A nanobody against a beta/gamma crystallin, replacement by replacement

The target is a beta/gamma crystallin, possibly just one domain of it, from an unclassified Hyphomicrobiales bacterium. The site spans several beta strands and their neighboring loops, and the binder is a nanobody. Every structure and binding effect described here is a computational prediction, not a measurement.

Target: MNRYCALALLLFVGSWPAQAGSPADQGFRKLTGPQIRMVLVGKTFTDETHFSNRYKADGTIDGFSMGKKILNTWRIVTDELCITNSFGELCYAVWKKGTDVQLVYKYSDITLYGSIK

Starting nanobody: QVQLQESGGGLVQAGGSLRLSCAASGSDFTIIIMGWYRQAPGKEREQVAGITSKGYTYYADSVKGRFTISRDNDTVYLQMNSLKPEDTAVYYCAAEAYPRDGGFDYIGYWGQGTQVTVSS

Backbone model:
């Protein structure tokens, strides 16, 4: 097997057990509202393949999702990141481990995975 | 894409009941919220009830205790009891969904609407 086959196996490991445990079980720490602001302002949240979103100090998000430009806004409410798009506002707990970040909407099983760059 | 198909509207006497259904279909999406909105003539569209994929529910104050939202997979139901003439409206199914392939932004979808008319 060549190195590309080994890299493909590592990519499958990257789809790994989010199902096996909570963010805390994976070593993530939940951020407070002030910590969310410090981590995100001036930074880009991205999964390198499907979205890339820059968080600006003025409360705007510039970026792309699924190849389309998005123009969302953000704010901090208590200890959650609230993001508004054309349909409304959803609020997420923010979990961080190193540069890795998960946005968790507690009313569903959806978790948005990515890293801060 | 998500398609939403409503059914169950109609004409009913005050005090009566109706059950609305909405089936979601399509591929490559994860629905996180489904719900019902209504629009009476000359009024703005208002949220009536919603349910998340974990079963958390929301109801407008005007329908609490009379309406019950429930969900079975990608089909949502609205049981409407003790109907009043002021419940007369077009009822729209709505869904909010993330693309399963890792998209960041959720997308909202609307049904075509089903008429509910409550007569005295």
């Amino acid at each position: 097997m060549n190195r590309y086959c080994a890299l493909a196996l590592l990519l499958f490991v990257g789809s790994w057990p989010a199902q096996a445990g909570s963010p805390a079980d994976q070593g993530f720490r939940k951020l407070t509202g002030p910590q969310i602001r410090m981590v995100l302002v001036g930074k880009t949240f991205t999964d390198e393949t499907h979205f890339s979103n820059r968080y600006k100090a003025d409360g705007t998000i510039d970026g792309f999702s699924m190849g389309k430009k998005i123009l969302n806004t953000w704010r901090i409410v208590t200890d959650e990141l609230c993001i508004t798009n054309s349909f409304g506002e959803l609020c997420y707990a923010v979990w961080k481990k190193g540069t890795d970040v998960q946005l968790v909407y507690k009313y569903s099983d959806i978790t948005l995975y990515g890293s801060i760059k | 894409q998500v398609q939403l198909q409503e059914s169950g509207g109609g004409l009913v006497q005050a005090g009566g009941s109706l059950r609305l259904s909405c089936a979601a279909s399509g591929s490559d999406f994860t629905i996180i919220i489904m719900g019902w909105y209504r629009q009476a003539p000359g009024k703005e569209r208002e949220q009536v009830a919603g349910i998340t994929s974990k079963g958390y529910t929301y109801y407008a104050d005007s329908v609490k205790g009379r309406f019950t939202i429930s969900r079975d997979n990608d089909t949502v139901y609205l049981q409407m009891n003790s109907l009043k003439p002021e419940d007369t409206a077009v009822y729209y199914c709505a869904a909010e969904a993330y693309p399963r392939d890792g998209g960041f932004d959720y997308i909202g979808y609307w049904g075509q609407g089903t008429q509910v008319t409550v007569s005295s």

Numbering runs sequentially along each chain, not by an antibody scheme. All replacements are in the binder, and each mutant is built from and compared with the baseline, the best design so far.

1. Is Tyr106→Trp/Ile107→Tyr a gain-of-affinity change? Yes, predicted affinity improves. In CDR3, Trp106 gives up tyrosine's side-chain hydrogen bonds to the target's Asn85 and Gly88, but keeps the backbone bond to Asn85 and extends its packing to Ile83 and Glu89. The binder's new Tyr107 rests on the target's Phe87, which isoleucine only grazed. Broader ring contact plausibly helps, though neither replacement can take sole credit. Both enter the baseline.

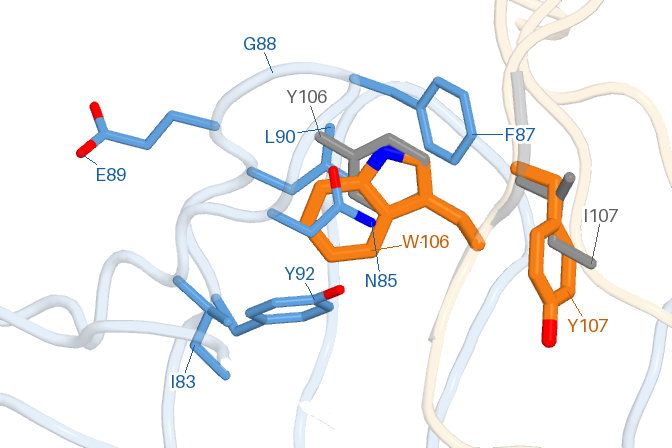
Tyr106→Trp/Ile107→Tyr near the target's Ile83, Asn85, Phe87 and Leu90, with old side chains gray, new ones orange and target residues blue. Only one of the repeated predictions is pictured each time, with dashes for its possible hydrogen bonds; a bond that most other predictions lack is treated as absent in the text.

2. What should we expect Phe104→Ser/Gly108→Ile to do to binding? Probably weaken it greatly. Phe104 in CDR3 nestles among the target's Phe45, Phe51, Ile83 and Leu112. Serine keeps only Phe51 of these, while adding a hydrogen bond to Asn53. The binder's Ile108 reaches the target's Phe87, and the whole nanobody shifts. Emptying a hydrophobic pocket is a likely cost, but either replacement could contribute.

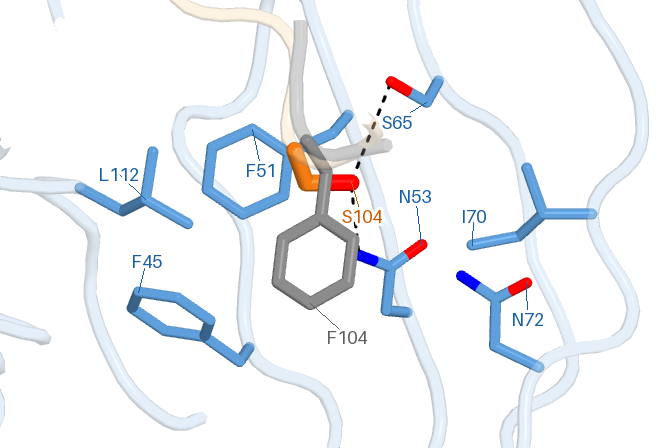
Phe104→Ser with the target's Phe45, Phe51, Asn53 and Leu112.

3. If only better binding counts, does Thr52→Gly/Tyr56→Val qualify? It doesn't; predicted binding falls sharply, with no reliable placement on the target. Both CDR2 residues normally pack against the target's Tyr107, and Thr52 also hydrogen-bonds to its backbone. Glycine has no side chain and valine has little reach, so the pair probably loosens the hold on that ring.

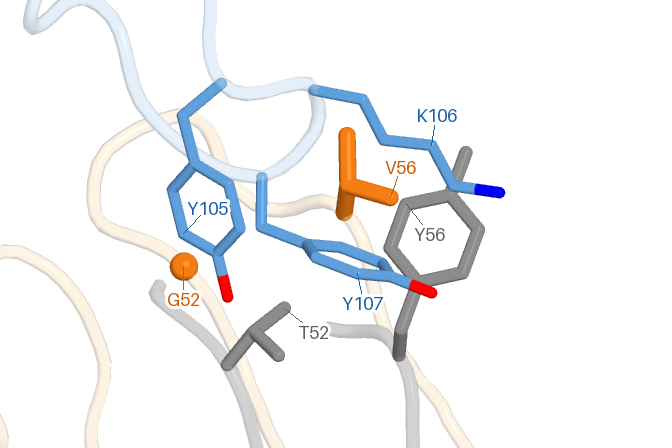
Thr52→Gly/Tyr56→Val beside the target's Tyr105, Lys106 and Tyr107.

4. Does Thr30→Ile raise affinity? No, predicted affinity is essentially unchanged. This CDR1 position touches the target's Ile110 with either side chain. Isoleucine is greasier but finds no new partner, which may explain the tie. Threonine stays.

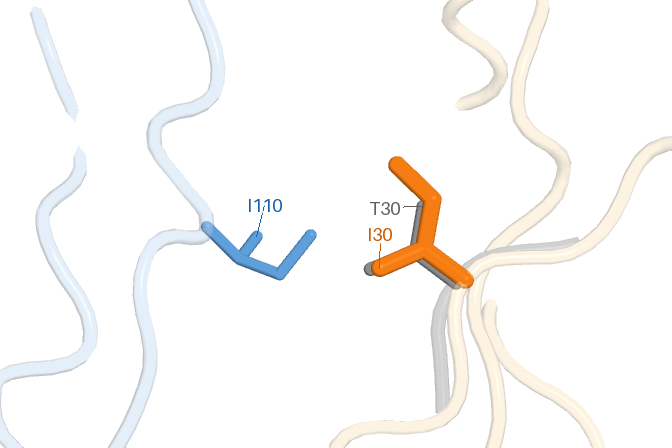
Thr30→Ile by the target's Ile110, with the old binder laid onto the new pose.

5. What would Tyr98→Glu/Pro99→Thr do to the strength of binding? Probably reduce it severely; no dependable complex is predicted. In CDR3, Tyr98 lies on the target's Leu90, Ile110 and Leu112 and hydrogen-bonds to Tyr92. Glutamate would bring a charge to that oily patch. Pro99 has no steady target contact, but it may brace the loop, so the blame cannot be divided.

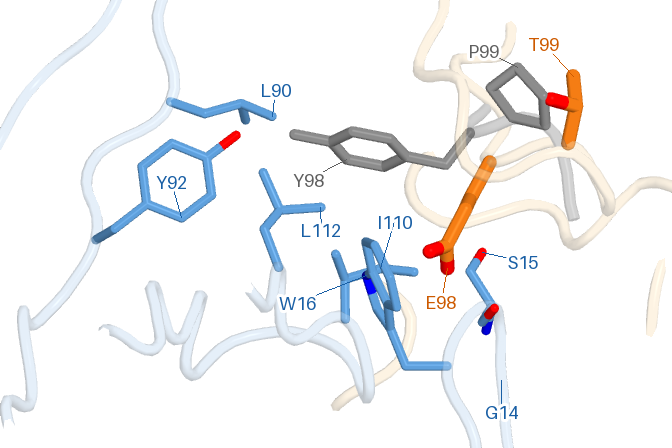
Tyr98→Glu/Pro99→Thr laid onto the baseline's pose, near the target's Leu90, Tyr92, Ile110 and Leu112.

6. Does Ser53→Arg make the cut as an improvement? It doesn't; predicted binding drops steeply and the docking becomes uncertain. Ser53 in CDR2 only brushes the target's Tyr107, Ser108 and Asp109. Arginine might seem a natural partner for the aspartate, but there may be no room for so long a side chain.

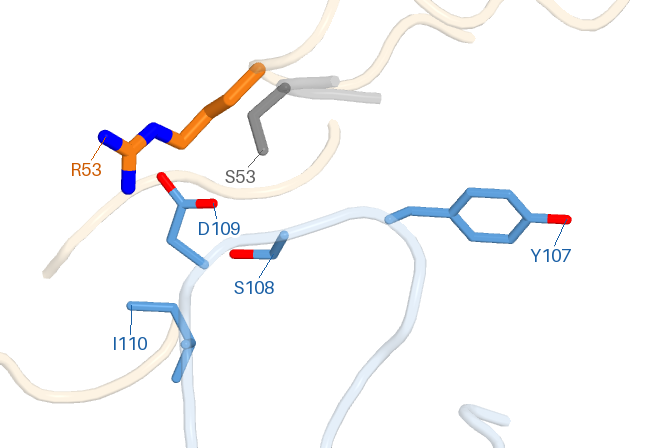
Ser53→Arg alongside the target's loop at Tyr107, Ser108 and Asp109.

7. Is Gly108→Phe a gain-of-affinity replacement? No, it greatly reduces predicted affinity, leaving no trustworthy pose. This CDR3 glycine hardly meets the target's Phe87, so lost contacts explain little. Mutant 2 also put bulk here and fared badly, suggesting that the loop needs glycine's small size or backbone freedom.

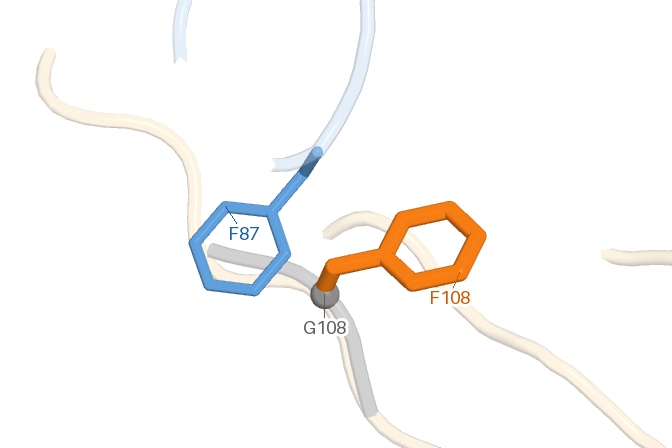
Gly108→Phe laid onto the baseline's pose, near the target's Phe87.

8. How would you expect Tyr98→Phe to affect binding? Probably strengthen it. Removing the hydroxyl sacrifices the hydrogen bond to the target's Tyr92, while the ring keeps its place on Leu90, Ile110 and Leu112. Burying a polar group means stripping away its water, and this bond may not have repaid that cost. Phe98 joins the baseline.

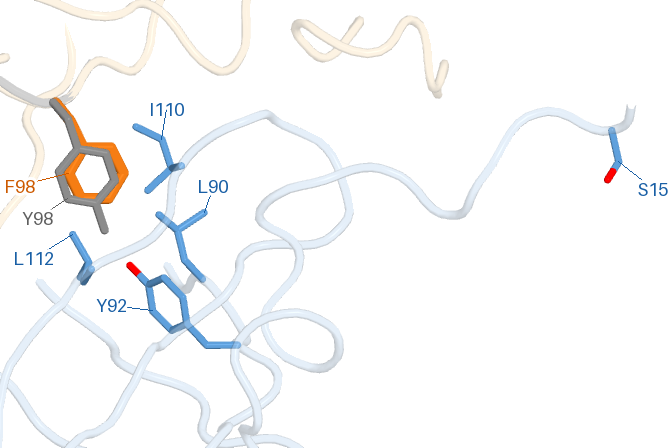
Tyr98→Phe among the target's Leu90, Tyr92, Ile110 and Leu112.

9. Does Lys54→Leu/Tyr56→Leu earn a place by improving binding? It doesn't; predicted binding is far weaker, without a credible pose. In CDR2, Lys54 forms a salt bridge with the target's Asp109 and hydrogen-bonds to the backbone of Lys106 and Ser108, while Tyr56 leans on the target's Tyr107. Leucines supply neither the charge nor the ring, and either loss could matter.

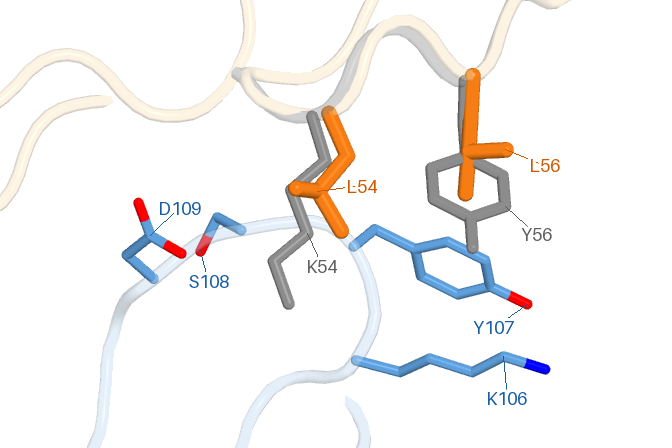
Lys54→Leu/Tyr56→Leu laid onto the baseline's pose, by the target's Lys106 through Asp109.

10. Does Trp106→Phe increase affinity? No, predicted affinity stays about level. Phenylalanine keeps the backbone hydrogen bond to the target's Asn85 and the packing on Asn85, Glu89 and Leu90, trading Ile83 for Phe87 and Gly88. Either ring seems to cover this surface adequately. The baseline retains tryptophan.

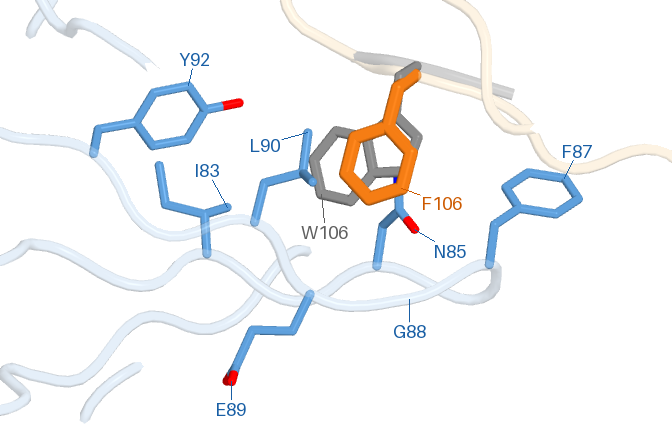
Trp106→Phe with the target's Ile83, Asn85, Phe87 and Leu90.

11. What is Phe98→Lys/Gly102→Val likely to do to binding? Probably weaken it drastically, as the model finds no convincing arrangement. Lysine would place a charge where the ring covers the target's Leu90, Ile110 and Leu112, echoing the glutamate of mutant 5. Gly102 in CDR3 just skims the target's Asp47, His50 and Phe51, and valine could crowd them or strain the loop. The two effects cannot be separated.

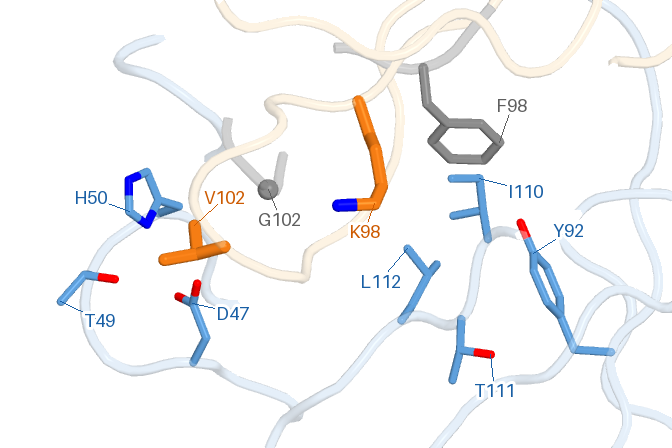
Phe98→Lys/Gly102→Val near the target's Asp47, His50, Ile110 and Leu112.

12. Does Thr52→Leu qualify as a step up? It doesn't; predicted binding goes down a long way. Leucine still touches the target's Tyr107 but cannot make threonine's hydrogen bond to its backbone. The nanobody shifts, and its Lys54 stops packing on the target's Asp109. Together with mutant 3, this suggests that a small hydroxyl-bearing side chain helps position CDR2.

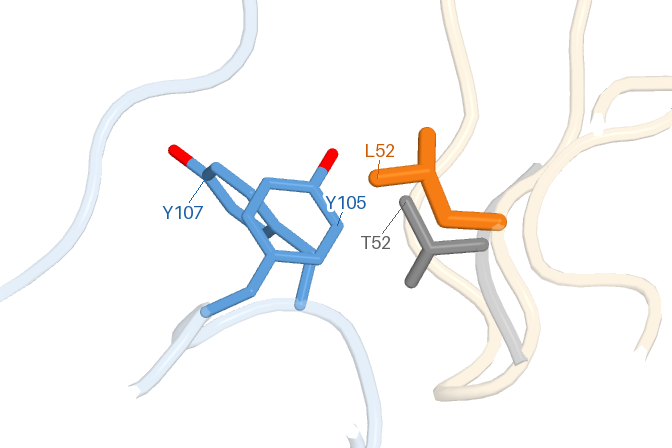
Thr52→Leu next to the target's Tyr105 and Tyr107.

13. Is Tyr107→Asp a gain-of-affinity replacement? No, it reduces predicted affinity. The binder's tyrosine lies against the target's Phe87, whereas aspartate scarcely reaches it. A short, charged side chain is probably a poor partner for that nonpolar ring.

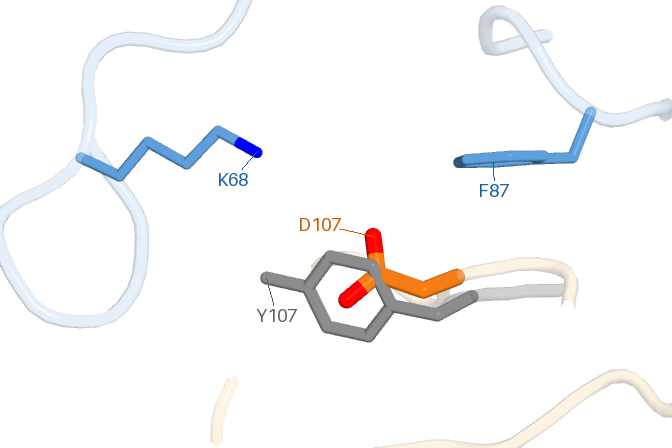
Tyr107→Asp in the binder, with the target's Lys68 and Phe87.

14. What effect, if any, should Asp105→Gln have on binding? Probably a strengthening one. In CDR3, aspartate hydrogen-bonds to the target's Asn72 and Asn85. Glutamine keeps the Asn72 bond, drops the other, and packs on Ile70, where a longer, neutral side chain may be more comfortable. Elsewhere, the target's Ser108 gains hydrogen bonds to the binder's Ile32 backbone and Ser53, and loses the one from Lys54. Gln105 is carried forward.

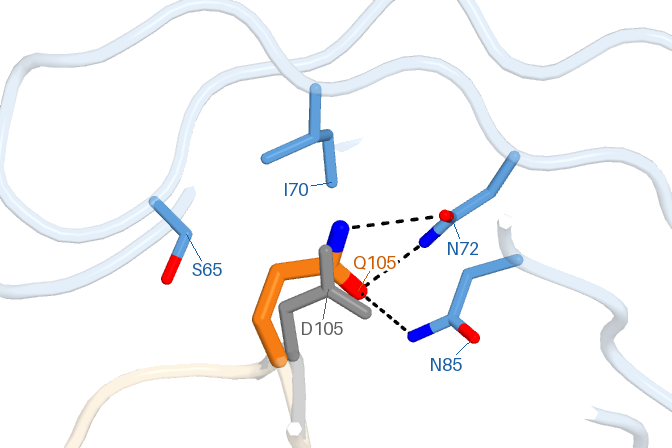
Asp105→Gln amid the target's Ser65, Ile70, Asn72 and Asn85.

15. With improved binding as the bar, does Lys54→Ile clear it? It doesn't; predicted binding declines. Isoleucine still packs on the target's Tyr107 and Ser108, but the Asp109 salt bridge and the hydrogen bonds to that loop's backbone disappear, as does the bond from the binder's Ser53 to Ser108. As mutant 9 hinted, nonpolar contact seems unable to stand in for lysine's charged tip.

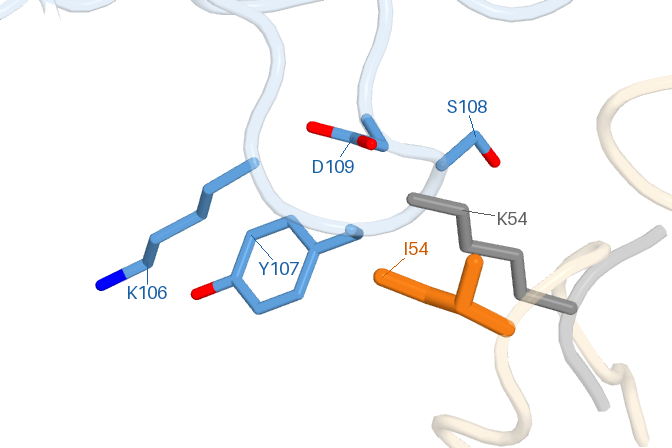
Lys54→Ile against the target's Lys106, Tyr107, Ser108 and Asp109.

16. Does Tyr107→Gln improve affinity? No, predicted affinity falls. Glutamine does reach the target's Phe87, so contact alone is apparently not enough; a flexible amide may pack less well than a ring. Farther off, the binder's Asp101 gains a backbone hydrogen bond to the target's His50, and Phe104 loses touch with the target's Leu103.

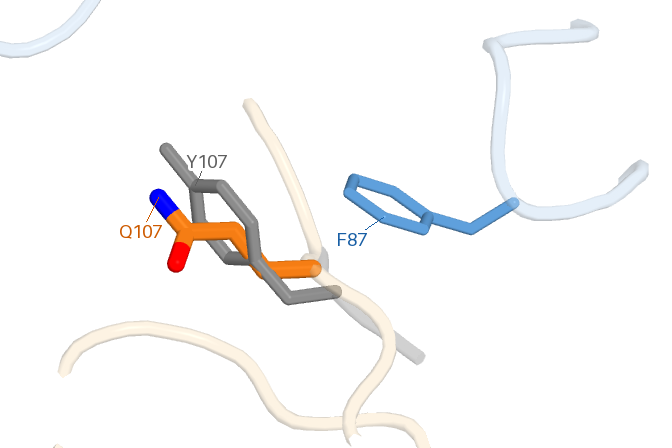
Tyr107→Gln in the binder, beside the target's Phe87.

17. What would you expect of binding after Tyr107→Trp? Probably a weakening. Tryptophan also packs on the target's Phe87. Elsewhere some hydrogen bonds appear, while the binder's Ile32, Asp101 and Phe104 lose contacts with the target's Ser108, Met66 and Leu103, respectively. The larger ring may disturb the fit, though these mixed changes give no clear explanation.

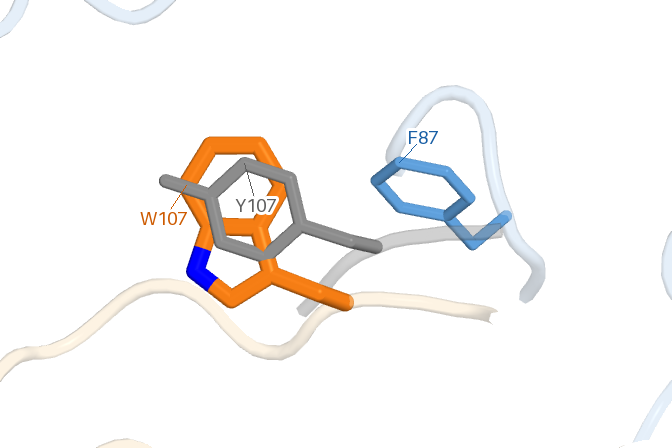
Tyr107→Trp in the binder, beside the target's Phe87.

The best design overall is mutant 14, carrying Tyr98→Phe/Asp105→Gln/Tyr106→Trp/Ile107→Tyr, all in CDR3. It is predicted to bind far better than the starting nanobody, with a confidently modelled interface.

Final nanobody: QVQLQESGGGLVQAGGSLRLSCAASGSDFTIIIMGWYRQAPGKEREQVAGITSKGYTYYADSVKGRFTISRDNDTVYLQMNSLKPEDTAVYYCAAEAFPRDGGFQWYGYWGQGTQVTVSS

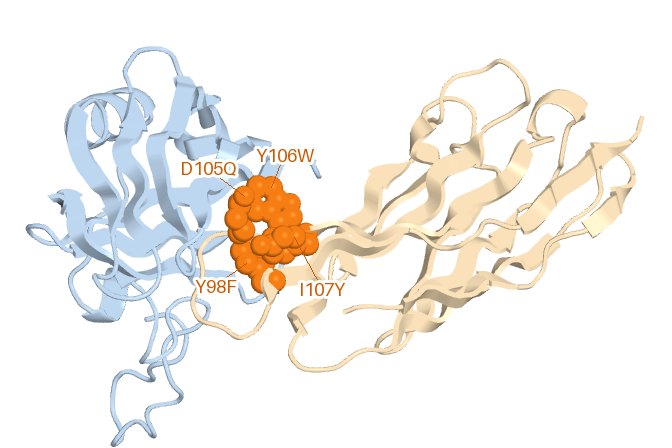
The whole final complex, with the target pale blue, the binder pale orange and the side chains that differ from the start as orange spheres.

So what does this target want? On its hydrophobic surfaces, the predictions favor aromatic rings from CDR3: Phe98 on the target's Leu90 and Ile110, Trp or Phe at 106 on Asn85 and Leu90, and Tyr107, rather than Asp, Gln or Trp, on Phe87. The binder's Phe104 fills the pocket around the target's Phe45, Phe51, Ile83 and Leu112, although it is never replaced on its own. At binder position 105, neutral glutamine is preferred to aspartate beside the target's Ile70 and Asn72.

At the target's Lys106 to Asp109 loop, the predictions favor keeping CDR2 intact: Thr52 for its hydrogen bond, a small Ser53, Lys54 for its salt bridge and, less certainly, Tyr56 against the target's Tyr107. Binder position 30 accepts Thr or Ile. The computed results argue against nonpolar replacements at binder positions 52 and 54 and bulk at 53 or 108. From paired replacements only, they also caution against a charge at 98, shrinking Phe104 or enlarging Gly102.